Side-Chain Swaps in a Nanobody Directed at a Winslowiella KTSC Domain Protein

The target was a KTSC domain-containing protein from Winslowiella, possibly represented here by a single domain: MKRRSVNSSKIHTVAYDMENKLLEIEFQQRDIYRYQQVPLTVFHLLMAAESKGQFFAENIRHHYPANRIG

The starting binder was a nanobody (VHH) of 125 residues: QVQLQESGGGTVQPGGSLKLSCSAAPERTLRLNLMGWFRQAPGQEREFVAGINWRDGRTYYADSVKGRFTISRDNAMNAVYLQMNSVKAEDTAVYYCAADFYASGRSRGPIAEYWGQGTQVTVSS

Predicted structure:
């Protein structure tokens, strides 16, 4: 799983595991959440979004099973 | 359950224009989540080009195509179109349509991801 830094006021890094459909988001506060069952298309739209924080809040936060891992 | 039908590929000169189309034929109970375009050149990984969130209609573009390509949709036809303008040699690739559907016809629950067979775009002088 390759972690990428992003330009966002809310999100620090993003990582995606295509085989297991796992999305990890590290927030600027450095807490890390893992989201399950995230399609490749959703990951790419997140990375392409002008506001990644807004995309996350509207399309990811409450749409996939999640747990804190860090 | 879902068939994606791509068309519109071909040869185009640098600086020219081309329009790609893709339509999906899902079962009535499926709800479209996202639809968009990826591309793959020989020896390279498949890369995102443009997409539409079907819920809110917002569009998304890879940095390499912003200002040159426009994605649009026809809600009734479950179709997306990619208008390619000011094309460059680096746009040469097989273009794949992709679509996500919710299995239950609701905007939540399991999502199935489908891909088309691809359509070739060649930019050559």
């Amino acid at each position: 799983m390759k972690r990428r830094s992003v330009n966002s006021s809310k999100i620090h890094t993003v990582a995606y595991d295509m085989e297991n459909k796992l999305l990890e988001i590290e927030f600027q506060q450095r807490d890390i959440y893992r989201y399950q069952q995230v399609p490749l298309t959703v990951f790419h739209l997140l990375m392409a979004a002008e506001s990644k924080g807004q995309f996350f809040a509207e399309n990811i936060r409450h749409h996939y099973p999640a747990n804190r891992i860090g | 359950q879902v068939q994606l039908q791509e068309s519109g590929g071909g040869t185009v000169q640098p600086g020219g224009s081309l329009k790609l189309s893709c339509s999906a034929a899902p079962e009535r109970t499926l709800r479209l989540n996202l639809m968009g375009w990826f591309r793959q050149a020989p020896g390279q990984e498949r890369e995102f080009v443009a997409g539409i969130n079907w819920r809110d209609g917002r569009t998304y573009y890879a940095d390499s195509v912003k200002g040159r390509f426009t994605i649009s949709r026809d809600n009734a036809m479950n179709a997306v179109y990619l208008q390619m303008n000011s094309v460059k040699a680096e746009d040469t690739a097989v273009y794949y349509c992709a679509a996500d559907f919710y299995a239950s016809g609701r905007s939540r629950g399991p999502i199935a991801e489908y891909w088309g067979q691809g359509t070739q775009v060649t930019v050559s002088s």

Residues are numbered sequentially along each chain, without an antibody numbering scheme. The site comprised a helical stretch of the target from Leu40 to Ala48, helical residues Gln54, Phe55, Glu58 and Asn59, and nearby loop residues including Gln37, Pro39, Ala49, His63, Tyr64 and Pro65.

At the start, the binder's Leu34 (CDR1), Tyr60 (CDR2) and framework residues Phe38, Phe48 and Trp115 lay along the helical surface. Other CDR2 residues met target Glu58 and Asn59, while CDR3 approached target Pro39, Leu40 and Thr41. All structures, and all gains, losses and neutral effects described here, were computed rather than measured. Each design was built on and compared with the baseline, the best sequence up to that point.

Design 1. The swap D100Y was predicted to impair binding severely. Asp100, in the binder's CDR3, had rested against target Pro39 and Thr41 and hydrogen-bonded to the latter. With tyrosine, the complex could not be modelled reliably. The aromatic ring was probably too large for the space beside these residues, and the starting sequence remained the baseline.

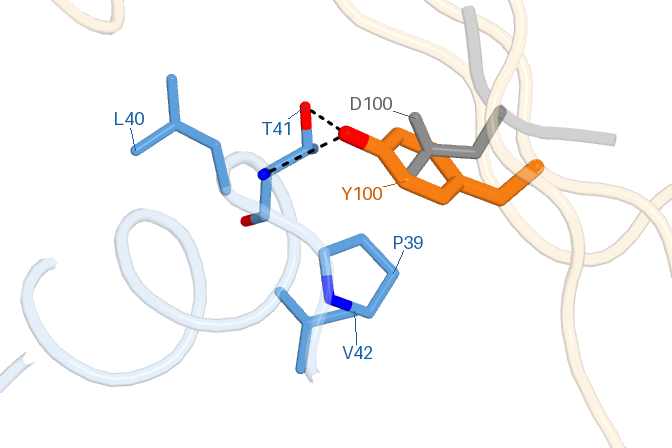
The D100Y swap, with the old side chain in gray, the new one in orange, and target Pro39, Leu40, Thr41 and Val42 in blue. In every panel, a dashed line is a polar contact in that particular model; only those that persist from model to model count as bonds in the text.

Design 2. With R55K/D100N, predicted binding was greatly improved. In CDR2, Lys55 gave up the hydrogen bond that arginine had made to target Asn59, and Asn100 only grazed target Pro39, Thr41 and Val42. The salt bridge from binder Glu113 to target Lys21 also disappeared. These losses did not explain the gain. Removing a negative charge from the largely nonpolar surroundings of position 100 may have helped, but neither swap was tested alone. Both entered the baseline.

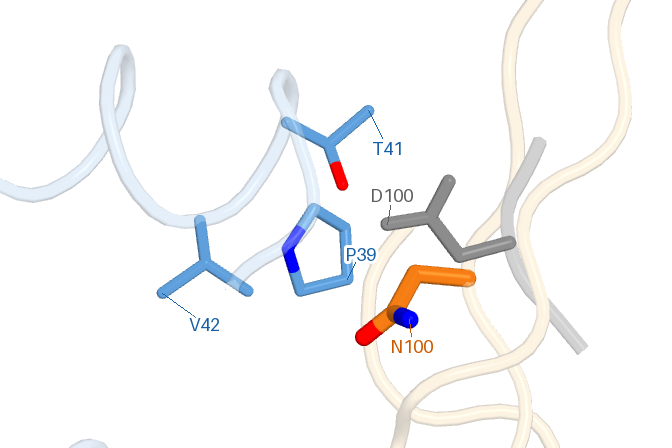
The D100N swap beside target Pro39, Thr41 and Val42.

Design 3. The pair N100T/E113H was predicted to impair binding strongly. Thr100 leaned against target Pro39. Glu113, in CDR3, had hydrogen-bonded to target Thr41 and to the backbone of Leu40 and Thr41, whereas histidine kept a bond to Thr41 but lost those to the backbone. A carboxylate suits the exposed amide groups at the start of a helix, so its removal was a plausible cause, though not an isolated one. The baseline was retained.

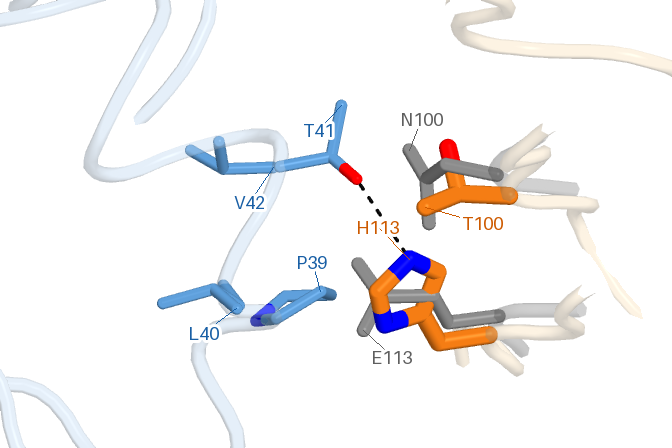
The E113H and N100T swaps near target Pro39, Leu40, Thr41 and Val42.

Design 4. After the CDR3 swaps A103S/P110I, predicted binding was reduced. Position 103 made no lasting contact with the target as either alanine or serine. Pro110 had lain against target Tyr64 and formed a backbone hydrogen bond with it, while isoleucine merely brushed target Gln37. Proline restricts the backbone and may have held the loop in place, although an indirect effect of Ser103 could not be excluded. Neither swap was kept.

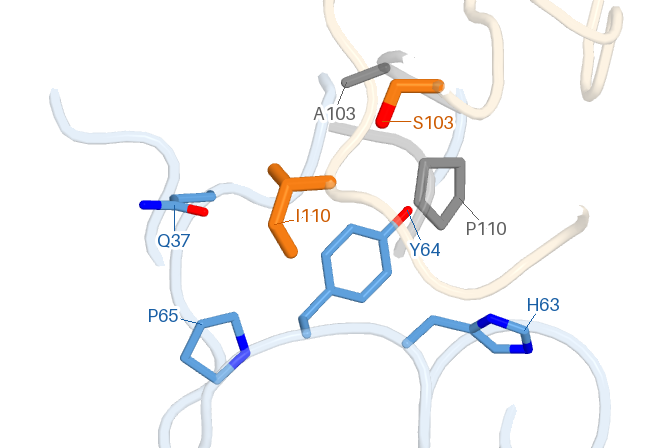
The P110I and A103S swaps, with the old binder superimposed on the new pose and target Gln37, His63, Tyr64 and Pro65 shown.

Design 5. Combining N100K/P110L was predicted to impair binding severely. No dependable binding arrangement emerged, so the new side chains could not be assigned contacts. Lysine brought length and positive charge to the position beside target Pro39, Thr41 and Val42, and leucine removed the proline that had met target Tyr64. Either could have contributed, and the baseline stood.

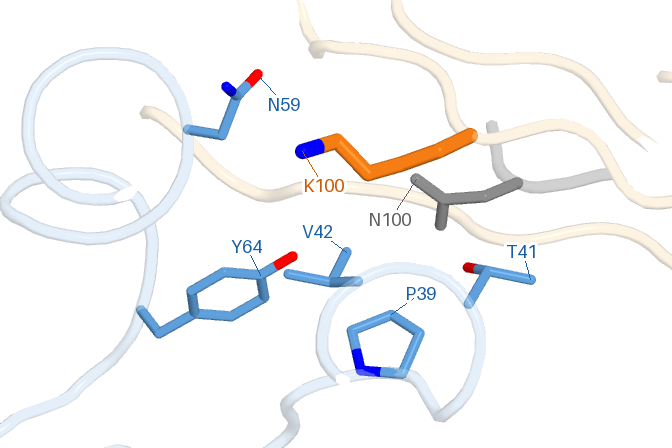
The N100K swap, with target Pro39, Thr41, Val42, Asn59 and Tyr64.

Design 6. The swaps N53E/I111P were predicted to improve binding. In CDR2, Asn53 had hydrogen-bonded to target Asn59, whereas glutamate made only light contact with Leu45, Phe55 and Asn59. In CDR3, Ile111 had touched target Gln37 and Tyr64. Proline lay against Pro39 and Tyr64 instead, and the binder's Pro110 took up the contact with Gln37. Consecutive prolines may have stiffened the loop in a suitable shape, but the credit could not be divided between the swaps. Both were carried forward.

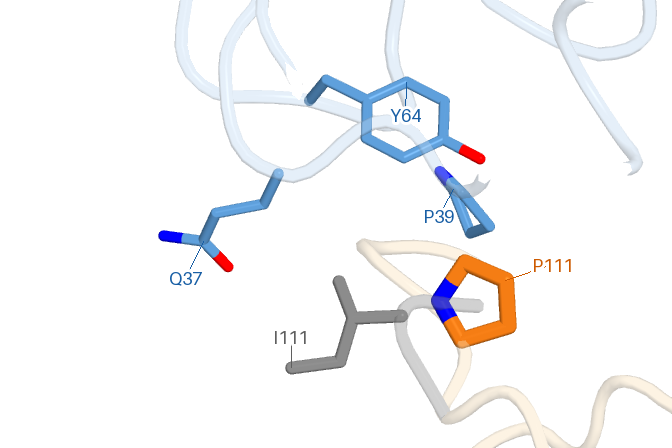
The I111P swap beside target Gln37, Pro39 and Tyr64.

Design 7. For E53R/E113S, predicted binding was sharply reduced. The binder could no longer be placed on the target with any certainty. Serine was probably too short to reproduce the bonds from Glu113 to the backbone of target Leu40 and Thr41, while arginine added bulk and reversed the charge near target Phe55 and Asn59. Their separate effects were unresolved, and both glutamates stayed.

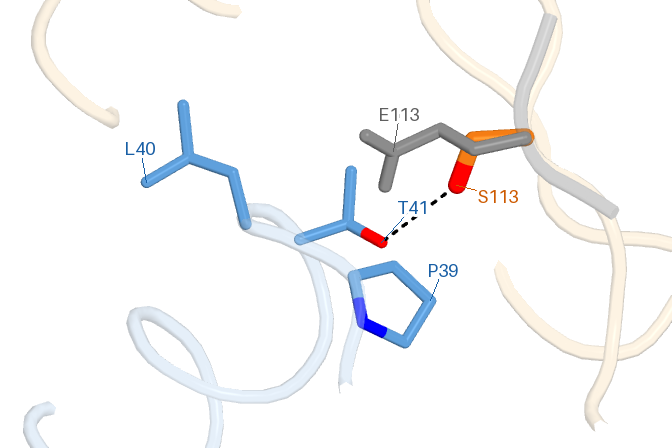
The E113S swap near target Pro39, Leu40 and Thr41.

Design 8. The single swap N100V was predicted to improve binding. In the baseline, Asn100 had been hydrogen-bonded to target Thr41, and valine exchanged that bond for nonpolar contact with Pro39. In CDR1, Leu34 regained contacts with target Val42 and Leu45 that had lapsed in design 6, and Asn33 formed a hydrogen bond to target Asn59. A compact hydrophobic residue appeared to seat the binder better than a polar one. Since threonine has nearly the same shape, this also cast further suspicion on E113H in design 3. Val100 joined the baseline.

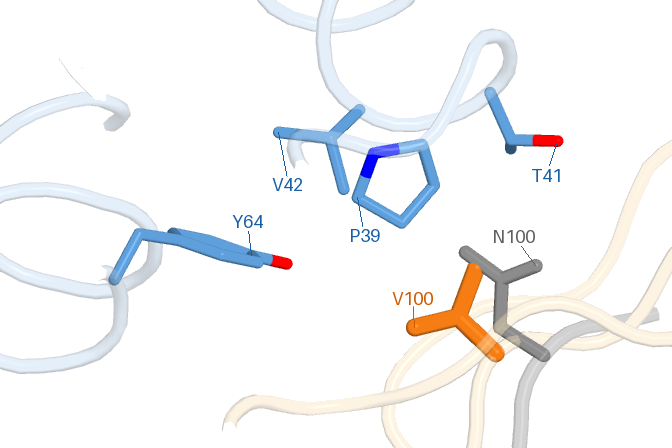
The N100V swap, with target Pro39, Thr41, Val42 and Tyr64.

Design 9. With Y60I/P111F, predicted binding was greatly reduced. Ile60 touched the same target residues as tyrosine, namely Leu45, Ala48, Ala49 and Phe55, and Phe111 met His63 and Tyr64 as proline had. Elsewhere, the bond from binder Asn33 to target Asn59 was lost, and binder Asp56 came close to the similarly charged target Glu58. Unchanged partners at the swapped positions did little to explain so large a loss, which may have reflected a poorer fit. The pair was discarded.

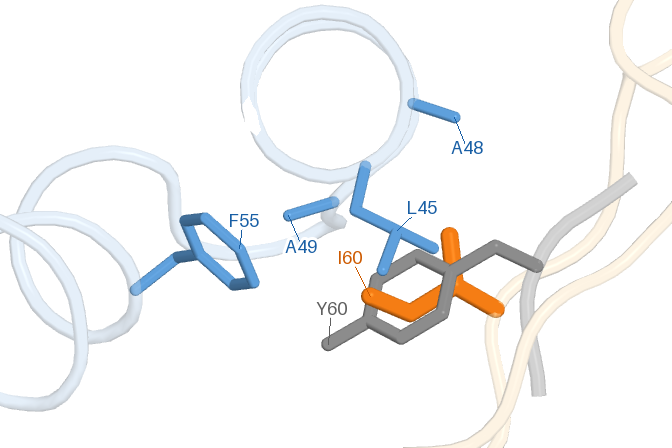
The Y60I swap against target Leu45, Ala48, Ala49 and Phe55.

Design 10. The combination V100Y/P111V was predicted to impair binding heavily. Val100 had met target Pro39, and Pro111 had met His63 and Tyr64, but the altered binder yielded no trustworthy model of the complex. Tyrosine at position 100 had done the same alone in design 1, making crowding the likely explanation and leaving the effect of Val111 unknown. The baseline did not change.

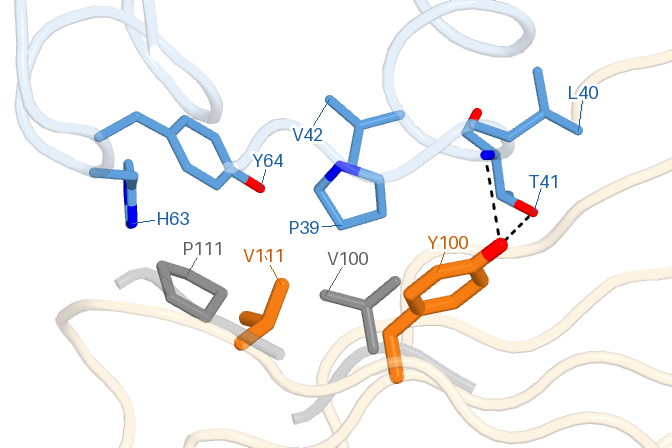
The V100Y and P111V swaps, with target Pro39, Leu40, Thr41, Val42, His63 and Tyr64.

Design 11. When L34G was introduced, predicted binding was greatly reduced. The binder's leucine had covered target Thr41, Val42 and Leu45, and glycine made no sustained contact. The hydrogen bonds from binder Asn33 and Glu53 to target Asn59 vanished as well. Removing the side chain probably left a gap over the helix and loosened the neighbouring loops. Leu34 was retained.

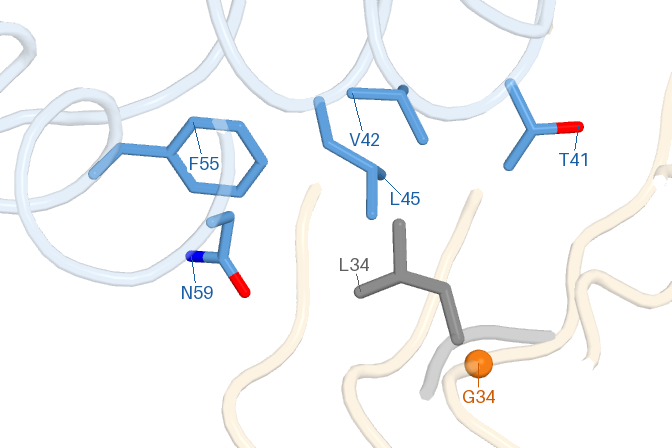
The L34G swap, with target Thr41, Val42, Leu45, Phe55 and Asn59.

Design 12. On its own, P110L was predicted to impair binding. Pro110 had nestled against target Gln37, Tyr64 and Pro65. Leucine reached Gln37 and Pro65 but not Tyr64, and binder Asn33 lost its bond to target Asn59. As leucine is also nonpolar, the result suggested that proline's shape or rigidity mattered more than hydrophobicity. Proline stayed in the baseline.

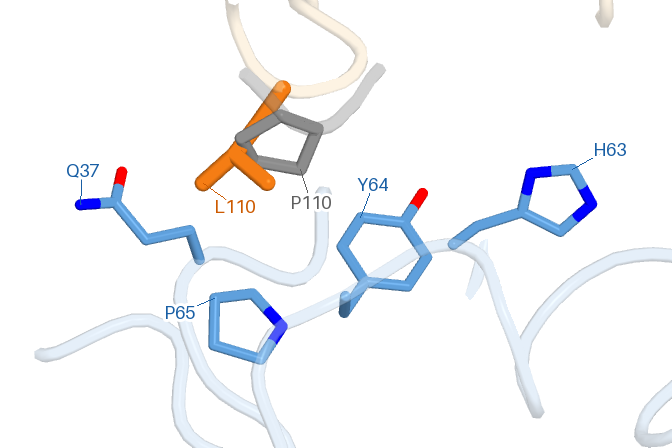
The P110L swap beside target Gln37, His63, Tyr64 and Pro65.

Design 13. With R58K/P111N, predicted binding was essentially unchanged. Arg58 of CDR2, which began in a salt bridge with target Glu58, by now only skimmed Gln54, and lysine found no regular partner. Asn111 preserved the contacts with target His63 and Tyr64, although binder Glu53 lost its bond to Asn59. Unless the swaps offset each other, position 58 contributed little and position 111 tolerated a small polar residue. The baseline was kept.

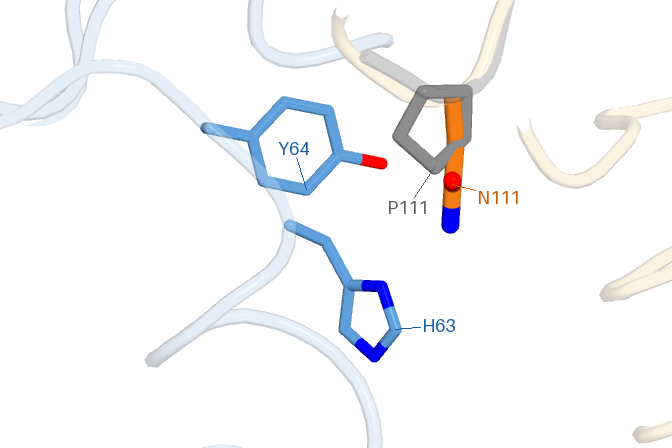
The P111N swap beside target His63 and Tyr64.

Design 14. The swaps Y60N/P110F were predicted to impair binding. Asn60 touched only target Ala48, giving up tyrosine's contacts with Leu45, Ala49 and Phe55, and binder Asp56 again approached target Glu58. Phe110 kept proline's partners, target Gln37, Tyr64 and Pro65. Uncovering the hydrophobic patch under position 60 was a reasonable explanation, but the loss of proline could also have counted. Neither swap was adopted.

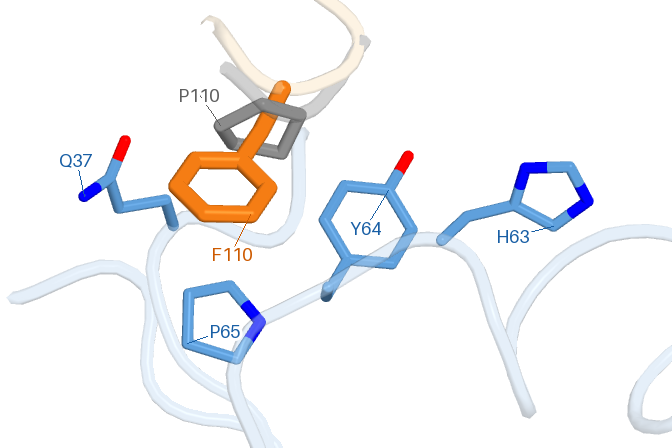
The P110F swap against target Gln37, His63, Tyr64 and Pro65.

Design 15. For P111Y, predicted binding was reduced. Tyrosine maintained contact with target His63 and Tyr64 and added a hydrogen bond to His63, which binder Arg108 now also touched. However, binder Asn33 and Glu53 both lost their bonds to target Asn59, and Glu53 left Phe55. The large ring may have shifted the binder, costing more elsewhere than it gained locally. Pro111 was retained.

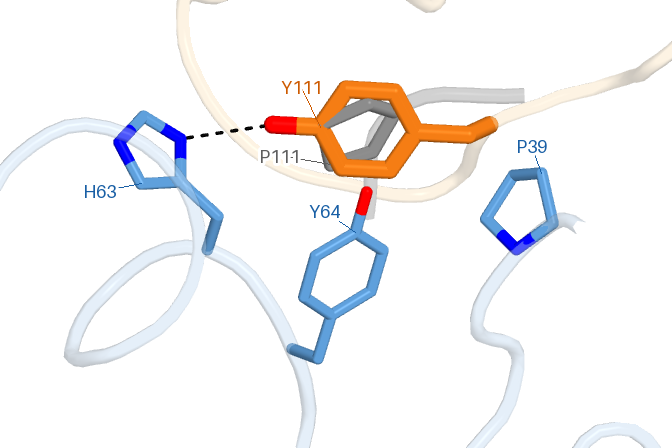
The P111Y swap, with target Pro39, His63 and Tyr64.

Design 16. The swap E113Y was predicted to impair binding severely. Tyrosine spread over target Pro39, Leu40 and Thr41 and still hydrogen-bonded to Thr41, but lost glutamate's bond to the Leu40 backbone. Binder Leu34 also parted from target Thr41, and Pro110 from Tyr64 and Pro65. Broader contact apparently could not replace a carboxylate at the start of the helix, in keeping with the designs containing histidine or serine here. Glu113 stayed.

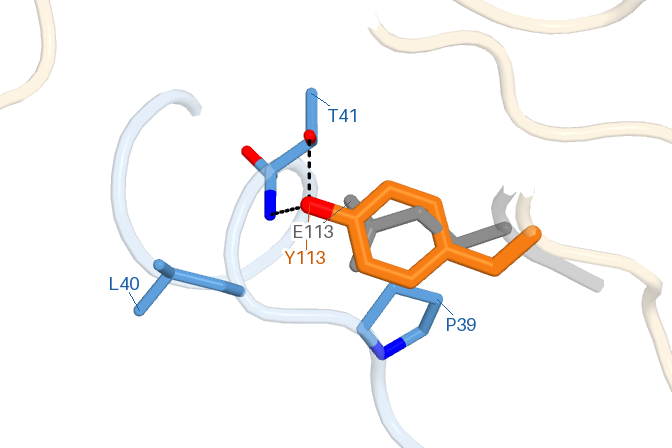
The E113Y swap near target Pro39, Leu40 and Thr41.

Design 8 was the best overall. It differed from the start by N53E/R55K/D100V/I111P, its interface was modelled with confidence, and its predicted binding was greatly improved.

Its sequence was: QVQLQESGGGTVQPGGSLKLSCSAAPERTLRLNLMGWFRQAPGQEREFVAGIEWKDGRTYYADSVKGRFTISRDNAMNAVYLQMNSVKAEDTAVYYCAAVFYASGRSRGPPAEYWGQGTQVTVSS

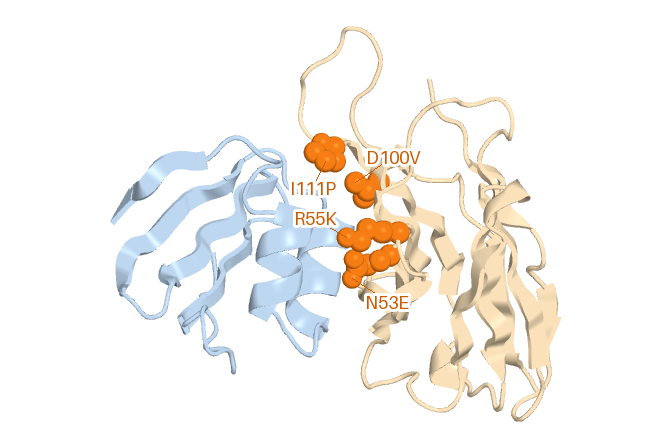
The whole final complex, with the target in pale blue, the binder in pale orange, and side chains that differ from the start as orange spheres.

Against this target, the predictions favored nonpolar coverage of the helical surface. Binder Leu34 needed its hydrophobic side chain over target Thr41, Val42 and Leu45. Tyr60 seemed to suit target Leu45, Ala48, Ala49 and Phe55, though it was only replaced in paired swaps. Framework Phe38, Phe48 and Trp115 completed this surface but were never varied. At its edge, binder Asn33 and Glu53 hydrogen-bonded to target Asn59.

In CDR3, the predictions favored glutamate at 113 to engage the backbone of target Leu40 and Thr41, compact nonpolar valine at 100 against target Pro39, and proline at 110 against target Gln37, Tyr64 and Pro65. Position 111, beside target His63 and Tyr64, did best with a small residue, proline or perhaps asparagine. They argued against bulky side chains at 100, aromatic rings at 111, removing the side chain at 34, and giving up Pro110 or Glu113, even when the replacement touched more of the target.